User: What chemical problem does this site pose? The target is an OmpA-like domain-containing protein from Oscillatoriophycideae, and the binder is a nanobody.

Target: MEQIENYAQGKKGYIVQIIGHTDGEQNNRFQVSNLDDRLEKVIGNDNINNLTPASNVDLGLMRALAVVKELEKNPRLKQLGLKFRAYSAAQLYLPSGEYARVECYPDQTRRRIEIRFSPPAEKQ

Starting nanobody: EVQLVESGGGLVQAGGSLRLSCVASGILDDNDALAWYRQPPGNERDWVATIISELILYADSVKGRFTVSRDNAKNTLYLQMNSLEPEDTATYYCWDAFDQIWGQGTLVTVSS

Computed backbone of the complex, before any changes:
């Protein structure tokens, strides 16, 4: 395990990509997603528990967003100049990085958070 | 249903050490984002440490004295607390960011 400050040295302004992965288990087909209505509010101050997922894309994003909000509570990370962004990879990839087959069973080894450090996009 | 159960608290002299455990039970989820918080008597919960995947963060007040580790085979998060001070007296809680659940807490009392 490595302290994040070691990774962050020399990386002021970097984007820390928090990528949520799911397994292939299908969500409740009768459940209606509310992410279109509420996602931006949760990025602000609203509670993640107010989100209702309807797909593995939704669930992957919610998983990543929970991590982002936890990291954003830490003023030391803001002092390092890091920015946190949530992404969903849904059920597309195995932990090996290989493309997952279409299988609808639970697989706890696929439920994970991936972290990548990226330089910010250059602007004029 | 996921539950978090902390243990290992107790009474210890200043300068001593304790190791806390947090065991996840029930339906097992991938707990890539876990944290330790503490609540001193009569005060609000304070953040102590966070582990996300293979990365660790510590509060300044505990850095160098506390160490977080985990054993995924046992679904257990550990907090090794060394060089304890009376100001470390608190109920210590485990937090799972994905499921947004707290454990019941374990009391640590550090005497002078």
């Amino acid at each position: 395990m490595e302290q994040i400050e070691n990774y962050a040295q020399g990386k002021k302004g970097y984007i820390v990509q928090i990528i949520g992965h799911t397994d292939g288990e299908q969500n409740n087909r009768f459940q209606v997603s509310n992410l279109d209505d509420r996602l931006e509010k949760v990025i602000g101050n609203d509670n993640i528990n107010n989100l209702t997922p309807a797909s593995n894309v939704d669930l992957g994003l919610m998983r990543a967003l929970a991590v982002v909000k936890e990291l954003e509570k830490n003023p030391r990370l803001k002092q390092l100049g890091l920015k946190f962004r949530a992404y969903s990879a849904a059920q597309l990839y195995l932990p090996s990085g290989e493309y997952a087959r279409v299988e609808c069973y639970p697989d706890q080894t696929r439920r994970r958070i991936e972290i990548r450090f990226s330089p910010p996009a250059e602007k004029q | 249903e996921v539950q978090l159960v902390e243990s290992g608290g107790g009474l210890v002299q200043a300068g001593g050490s304790l190791r806390l455990s947090c065991v996840a039970s029930g339906i097992l989820d991938d707990n890539d984002a876990l944290a330790w918080y503490r609540q001193p008597p009569g005060n609000e919960r304070d953040w102590v440490a966070t582990i996300i995947s293979e990365l660790i963060l510590y509060a300044d007040s505990v850095k160098g004295r506390f160490t977080v580790s985990r054993d995924n085979a046992k679904n257990t998060l550990y907090l090794q607390m060394n060089s304890l001070e009376p100001e470390d007296t608190a109920t210590y809680y485990c937090w799972d960011a994905f499921d947004q659940i707290w454990g019941q807490g374990t009391l640590v009392t550090v005497s002078s």

Expert: The site mixes hydrophobic helix and strand surfaces with charged side chains, so a binder must cover the greasy parts without burying charges unpaired. Every structure and binding effect here is a prediction; nothing has been made or assayed. Numbering runs sequentially along each chain, without an antibody scheme. Each mutant is compared with the incumbent, the best design so far.

User: What does A97I do in the nanobody's CDR3?

Expert: Predicted binding is improved, making this the incumbent. Alanine touches only target E70, while isoleucine also reaches A66 and V67. The larger side chain probably covers hydrophobic helix surface that alanine leaves bare.

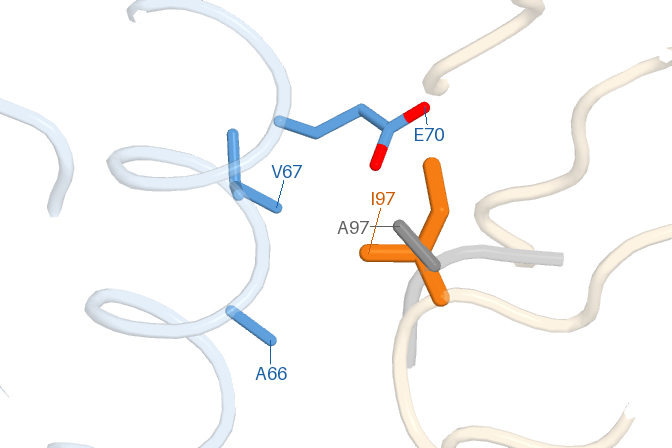
A97I beside target A66, V67 and E70, with the old side chain gray, the new orange and the target blue. These views use one predicted model apiece and draw its polar contacts as dashes; the text goes by what most predictions agree on, which may be fewer bonds.

User: And W95R+Q100Y, also in CDR3?

Expert: A large predicted loss. W95 hydrogen-bonds to target E70 and Q100 rests against target N49. The mutant has no reliable docked position, so neither replacement can be singled out.

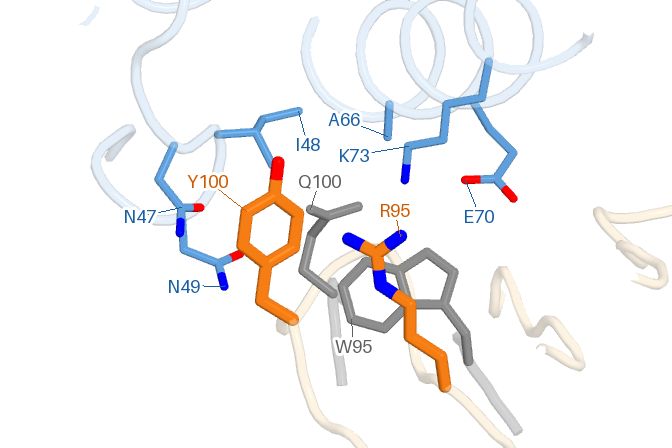
W95R+Q100Y with target I48, N49, E70 and K73.

User: What about D29S+I52L?

Expert: Predicted binding is unchanged, so the incumbent stays. CDR1 position 29 only grazes the target either way. In CDR2, leucine adds target L71 and I115 to isoleucine's V67 contact, without evident benefit.

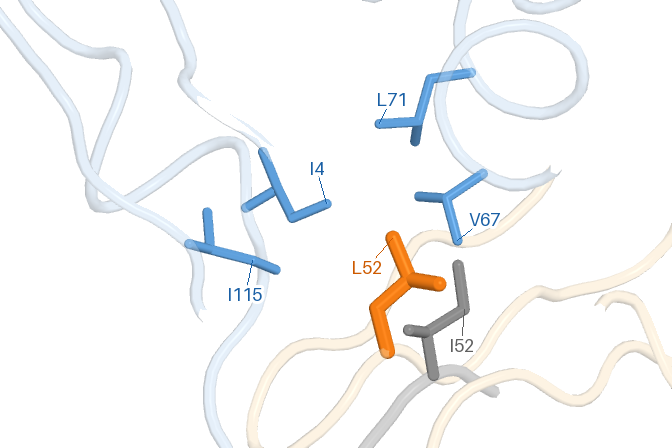
I52L with target V67, L71 and I115.

User: How does I52L+L57I+I97A fare?

Expert: It is far less likely to bind, by the model, and no dependable arrangement emerges. Giving up I97's helix contacts plausibly contributes, but the accompanying changes near target V67 and L71 prevent assigning blame.

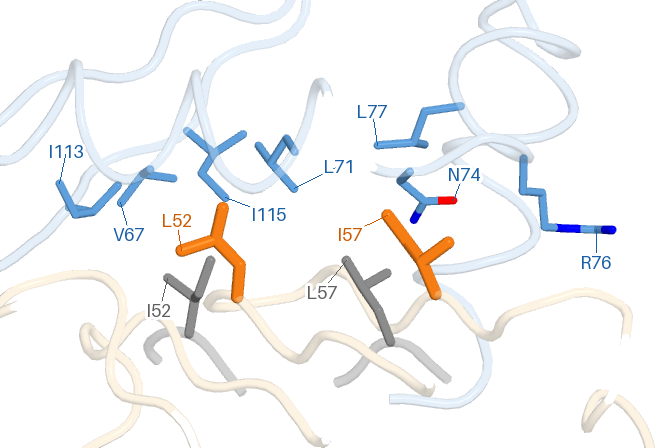
I52L and L57I with target V67, L71, N74 and L77.

User: What happens with L57Y?

Expert: Predicted binding is reduced. CDR2's leucine brushes target L71, N74 and L77. Tyrosine lies against I4, L71 and N74 and hydrogen-bonds to the backbone of E70 and L71. These richer contacts do not explain the loss.

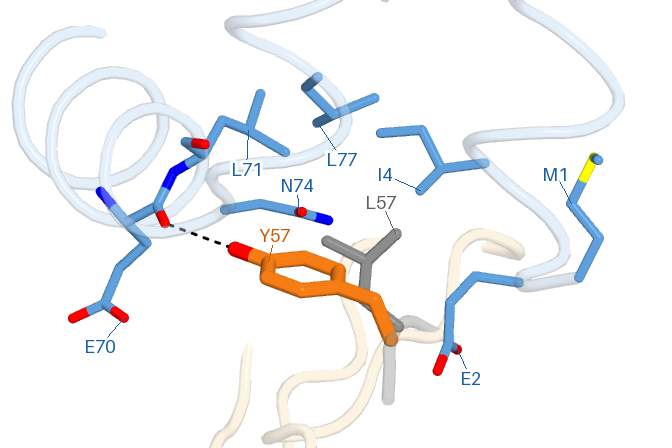
L57Y with target I4, E70, L71 and N74.

User: And N31Q+L55P?

Expert: The pair is expected to reduce affinity. In CDR1, glutamine loses asparagine's hydrogen bonds to the target backbone at Q108 and R111. In CDR2, proline keeps target I4 but trades I115 for M1. Either could be costly.

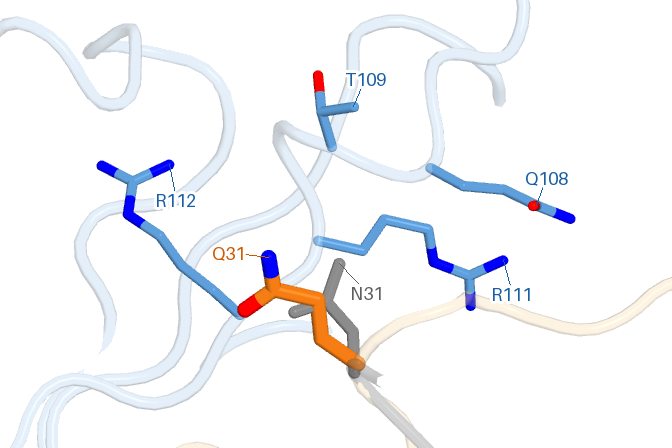
N31Q with target Q108, R111 and R112.

User: Does A35T matter?

Expert: Predicted binding stays level, and it is not kept. Both side chains at this CDR1 position merely skim target E70.

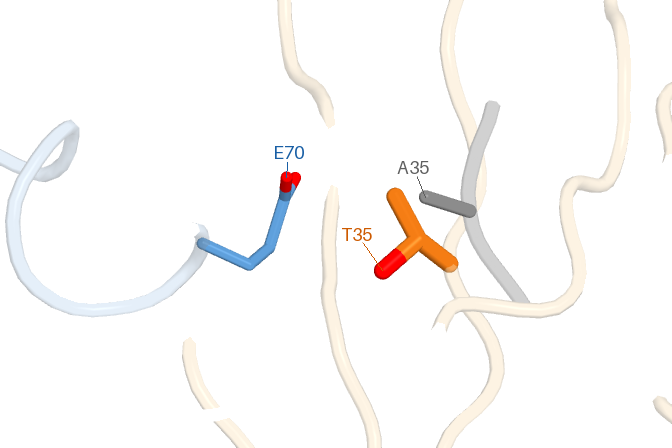
A35T near target E70.

User: What about S53R+L55Y in CDR2?

Expert: A predicted gain, and both enter the incumbent. Serine hardly reaches target I113, whereas arginine hydrogen-bonds to its backbone. Tyrosine keeps leucine's contacts with target I4 and I115. Arginine's reach or the broader ring may help; their shares are unresolved.

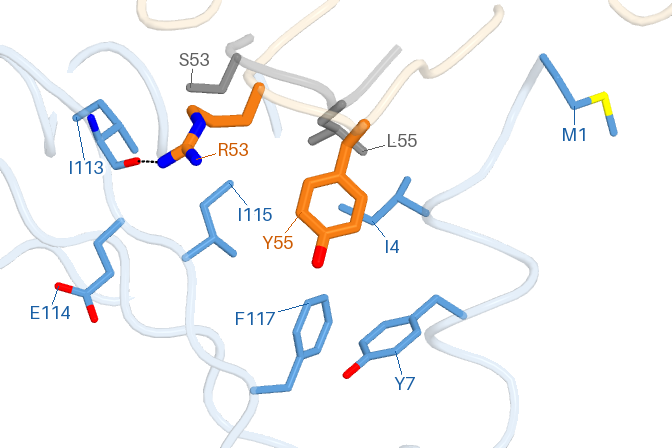
S53R+L55Y with target I4, Y7, I113 and I115.

User: And F98L in CDR3?

Expert: Predicted binding is unchanged, so phenylalanine stays. Leucine keeps target R63 and I113 but loses V67, while binder D99 gains a salt bridge to R63. The effects may cancel.

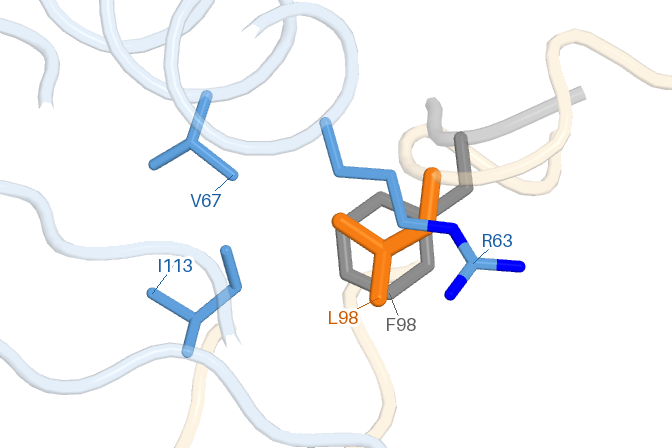
F98L with target R63, V67 and I113.

User: How about I56H+Q100N?

Expert: Predicted binding is reduced. Histidine gives up isoleucine's contact with target M1, only brushing E2 and Q3. N100 hydrogen-bonds to target N49, but binder W95 loses its bond to E70 and I97 its contact with V67. Those losses may outweigh the new polar contacts.

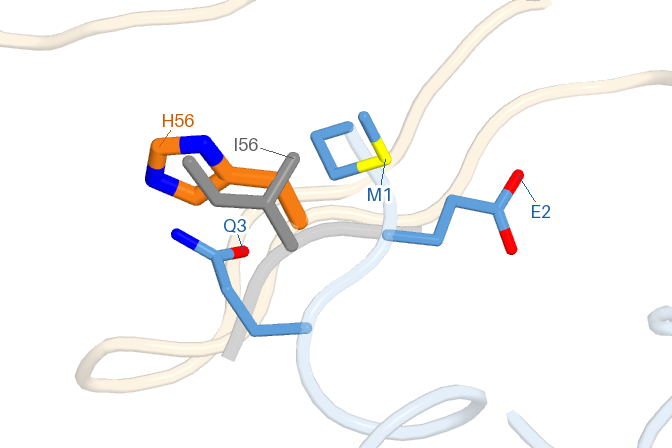
I56H with target M1, E2 and Q3.

User: What does L57F+D99F do?

Expert: The model makes it less likely to bind. F57 keeps target I4 and L71 but loses N74. Position 99 has no lasting contact either way, though removing an acid near the target's arginines could hurt.

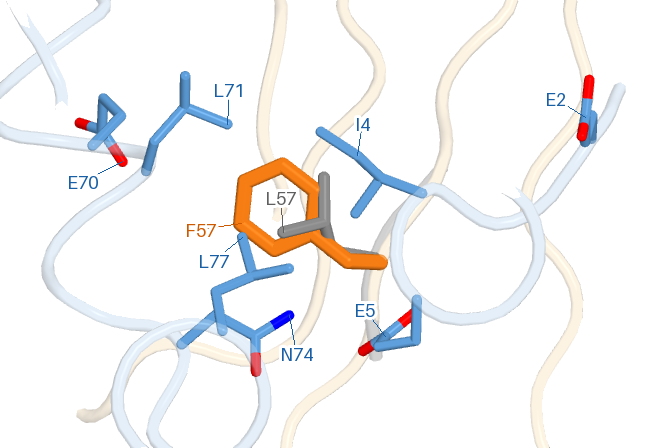
L57F with target I4, L71 and N74.

User: And L57Y+Y58N?

Expert: This is expected to enhance affinity and becomes the incumbent. Y57 again bonds to the target backbone at E70 and L71. Y58 only skirts target E5 and N74, whereas N58's backbone hydrogen-bonds to R76. Binder R53 and Y55 also gain target I115 and F117, respectively. Since L57Y alone was a predicted loss, context seems to matter, whether from N58 or the intervening S53R+L55Y.

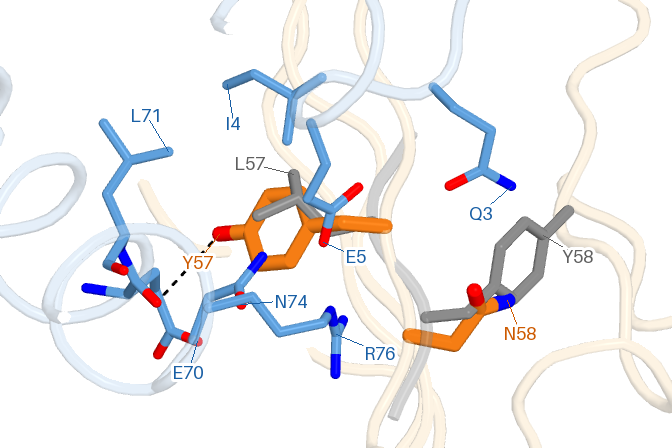
L57Y+Y58N with target E70, L71, N74 and R76.

User: What about D32S+F98L?

Expert: No predicted gain or loss, so neither is kept. In CDR1, serine drops aspartate's faint contact with target Q108, and L98 again gives up target V67.

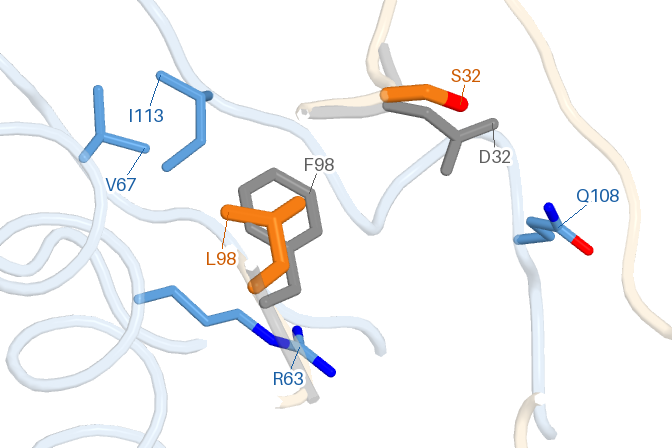
D32S+F98L with target R63, V67, Q108 and I113.

User: And L34F+F98L?

Expert: Predicted binding holds steady, as does the incumbent. CDR1 position 34 has no persistent target contact with either residue, and L98 again loses target V67. The D99 bridge to target R63 returns and binder N31 pairs backbones with target I113, without net benefit.

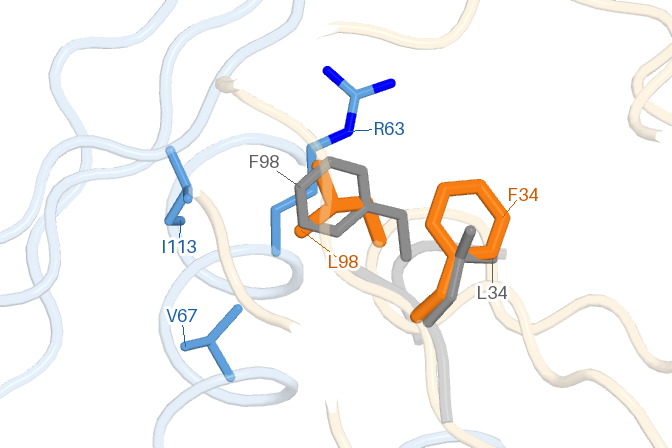
L34F+F98L with target R63, V67 and I113.

User: How does D29N+A59I fare?

Expert: Predicted binding is unchanged, and both are set aside. Before and after, these positions sit at the fringe, 29 by target Q108 and 59 by target R76.

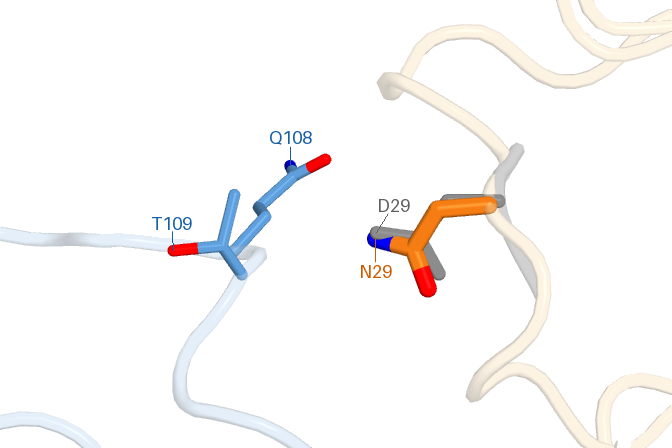
D29N near target Q108 and T109.

User: What about L28I+N31G+F98L?

Expert: Predicted binding is improved, and all three join the incumbent. I28 loses a slight touch on target Q108. G31 exchanges side-chain contact with target R112 for a backbone hydrogen bond to I113, and L98 trades target V67 for R111. Binder D32 and D96 form salt bridges to R111, and D99 to R63. F98L alone was neutral, suggesting that the CDR1 replacements matter, perhaps because glycine leaves room around R111.

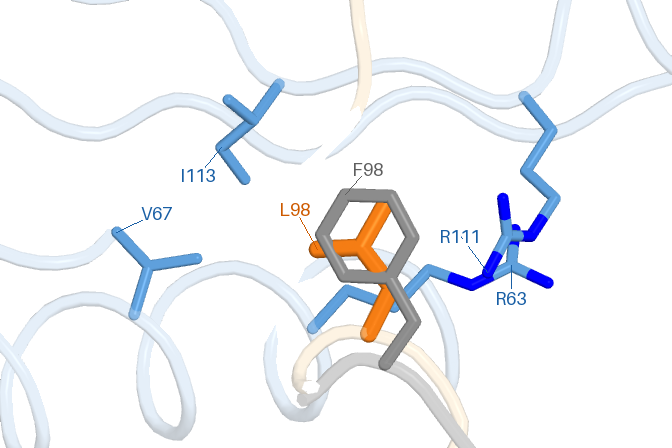
F98L with target R63, R111 and I113.

User: And G31A+L98I?

Expert: A predicted loss. A31 touches target R112 instead of bonding to I113, and I98 loses target R111. The bridges from binder D32 and D96 to R111 disappear. Either the added methyl or the shifted branch might disturb this arrangement.

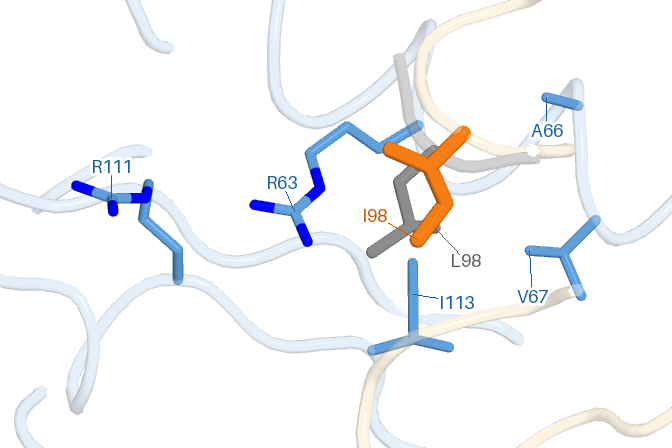
L98I with target R63, R111 and I113.

User: What does I56L do?

Expert: Predicted binding is the same, so isoleucine stays. Both residues contact target M1 and Q3 and pair backbones with E2 and I4, as neighbouring strands do. Either aliphatic shape seems to serve.

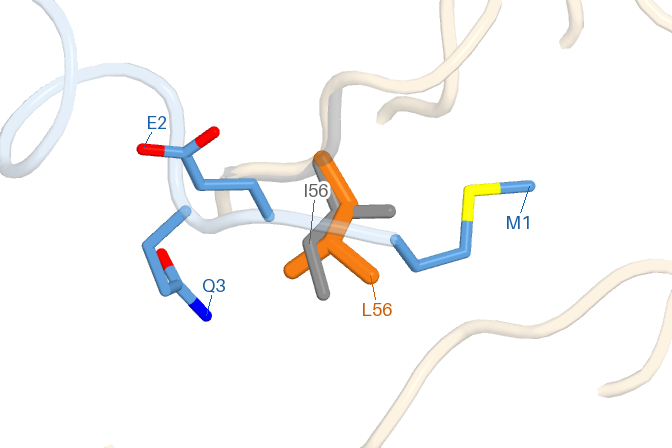
I56L with target M1, E2 and Q3.

User: And G31A+Y57I?

Expert: It is expected to reduce affinity. I57 trades target L71 for L77 and lacks tyrosine's bond to the E70 backbone; binder W95 also loses E70. A31 again loses the I113 bond, and the D32 and D96 bridges to target R111 vanish. That recurrence points toward alanine, though it is never tried alone.

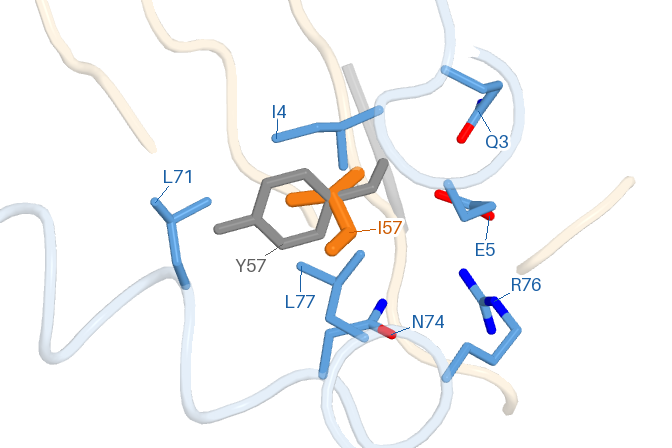
Y57I with target I4, L71, N74 and L77.

User: Which design comes out best?

Expert: The incumbent carrying L28I+N31G+S53R+L55Y+L57Y+Y58N+A97I+F98L. Its predicted binding is greatly improved over the start, with a confidently modelled interface.

Final nanobody: EVQLVESGGGLVQAGGSLRLSCVASGIIDDGDALAWYRQPPGNERDWVATIIREYIYNADSVKGRFTVSRDNAKNTLYLQMNSLEPEDTATYYCWDILDQIWGQGTLVTVSS

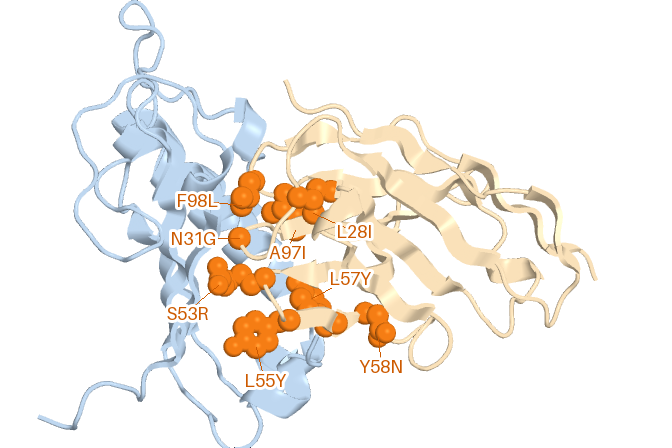
The final complex, with the target pale blue, the binder pale orange and side chains differing from the start as orange spheres.

User: What does this target want from a binder?

Expert: The predictions favor hydrophobic cover combined with backbone hydrogen bonds and paired charges. The clearest single gain is isoleucine at binder position 97, against target A66, V67 and E70. Beside it, W95 and framework Y37 donate hydrogen bonds to E70.

In CDR2, they favor isoleucine or leucine at 52 and 56, with the backbone at 54 and 56 paired to the target's N-terminus. R53 with Y55 covers the target's I113–F117 strand and nearby I4 and Y7. Y57 against the target helix is favored in the company of these residues and N58.

Around target R111 and R63, they favor acids at binder 32, 96 and 99, with glycine at 31 and leucine at 98. The replacements tried at 29, 34, 35 and 59 offer little.

The predictions argue against shrinking I97 and, on evidence from combined replacements only, against alanine at 31, proline at 55, histidine at 56 and arginine at 95. Extra contacts alone do not ensure a predicted gain.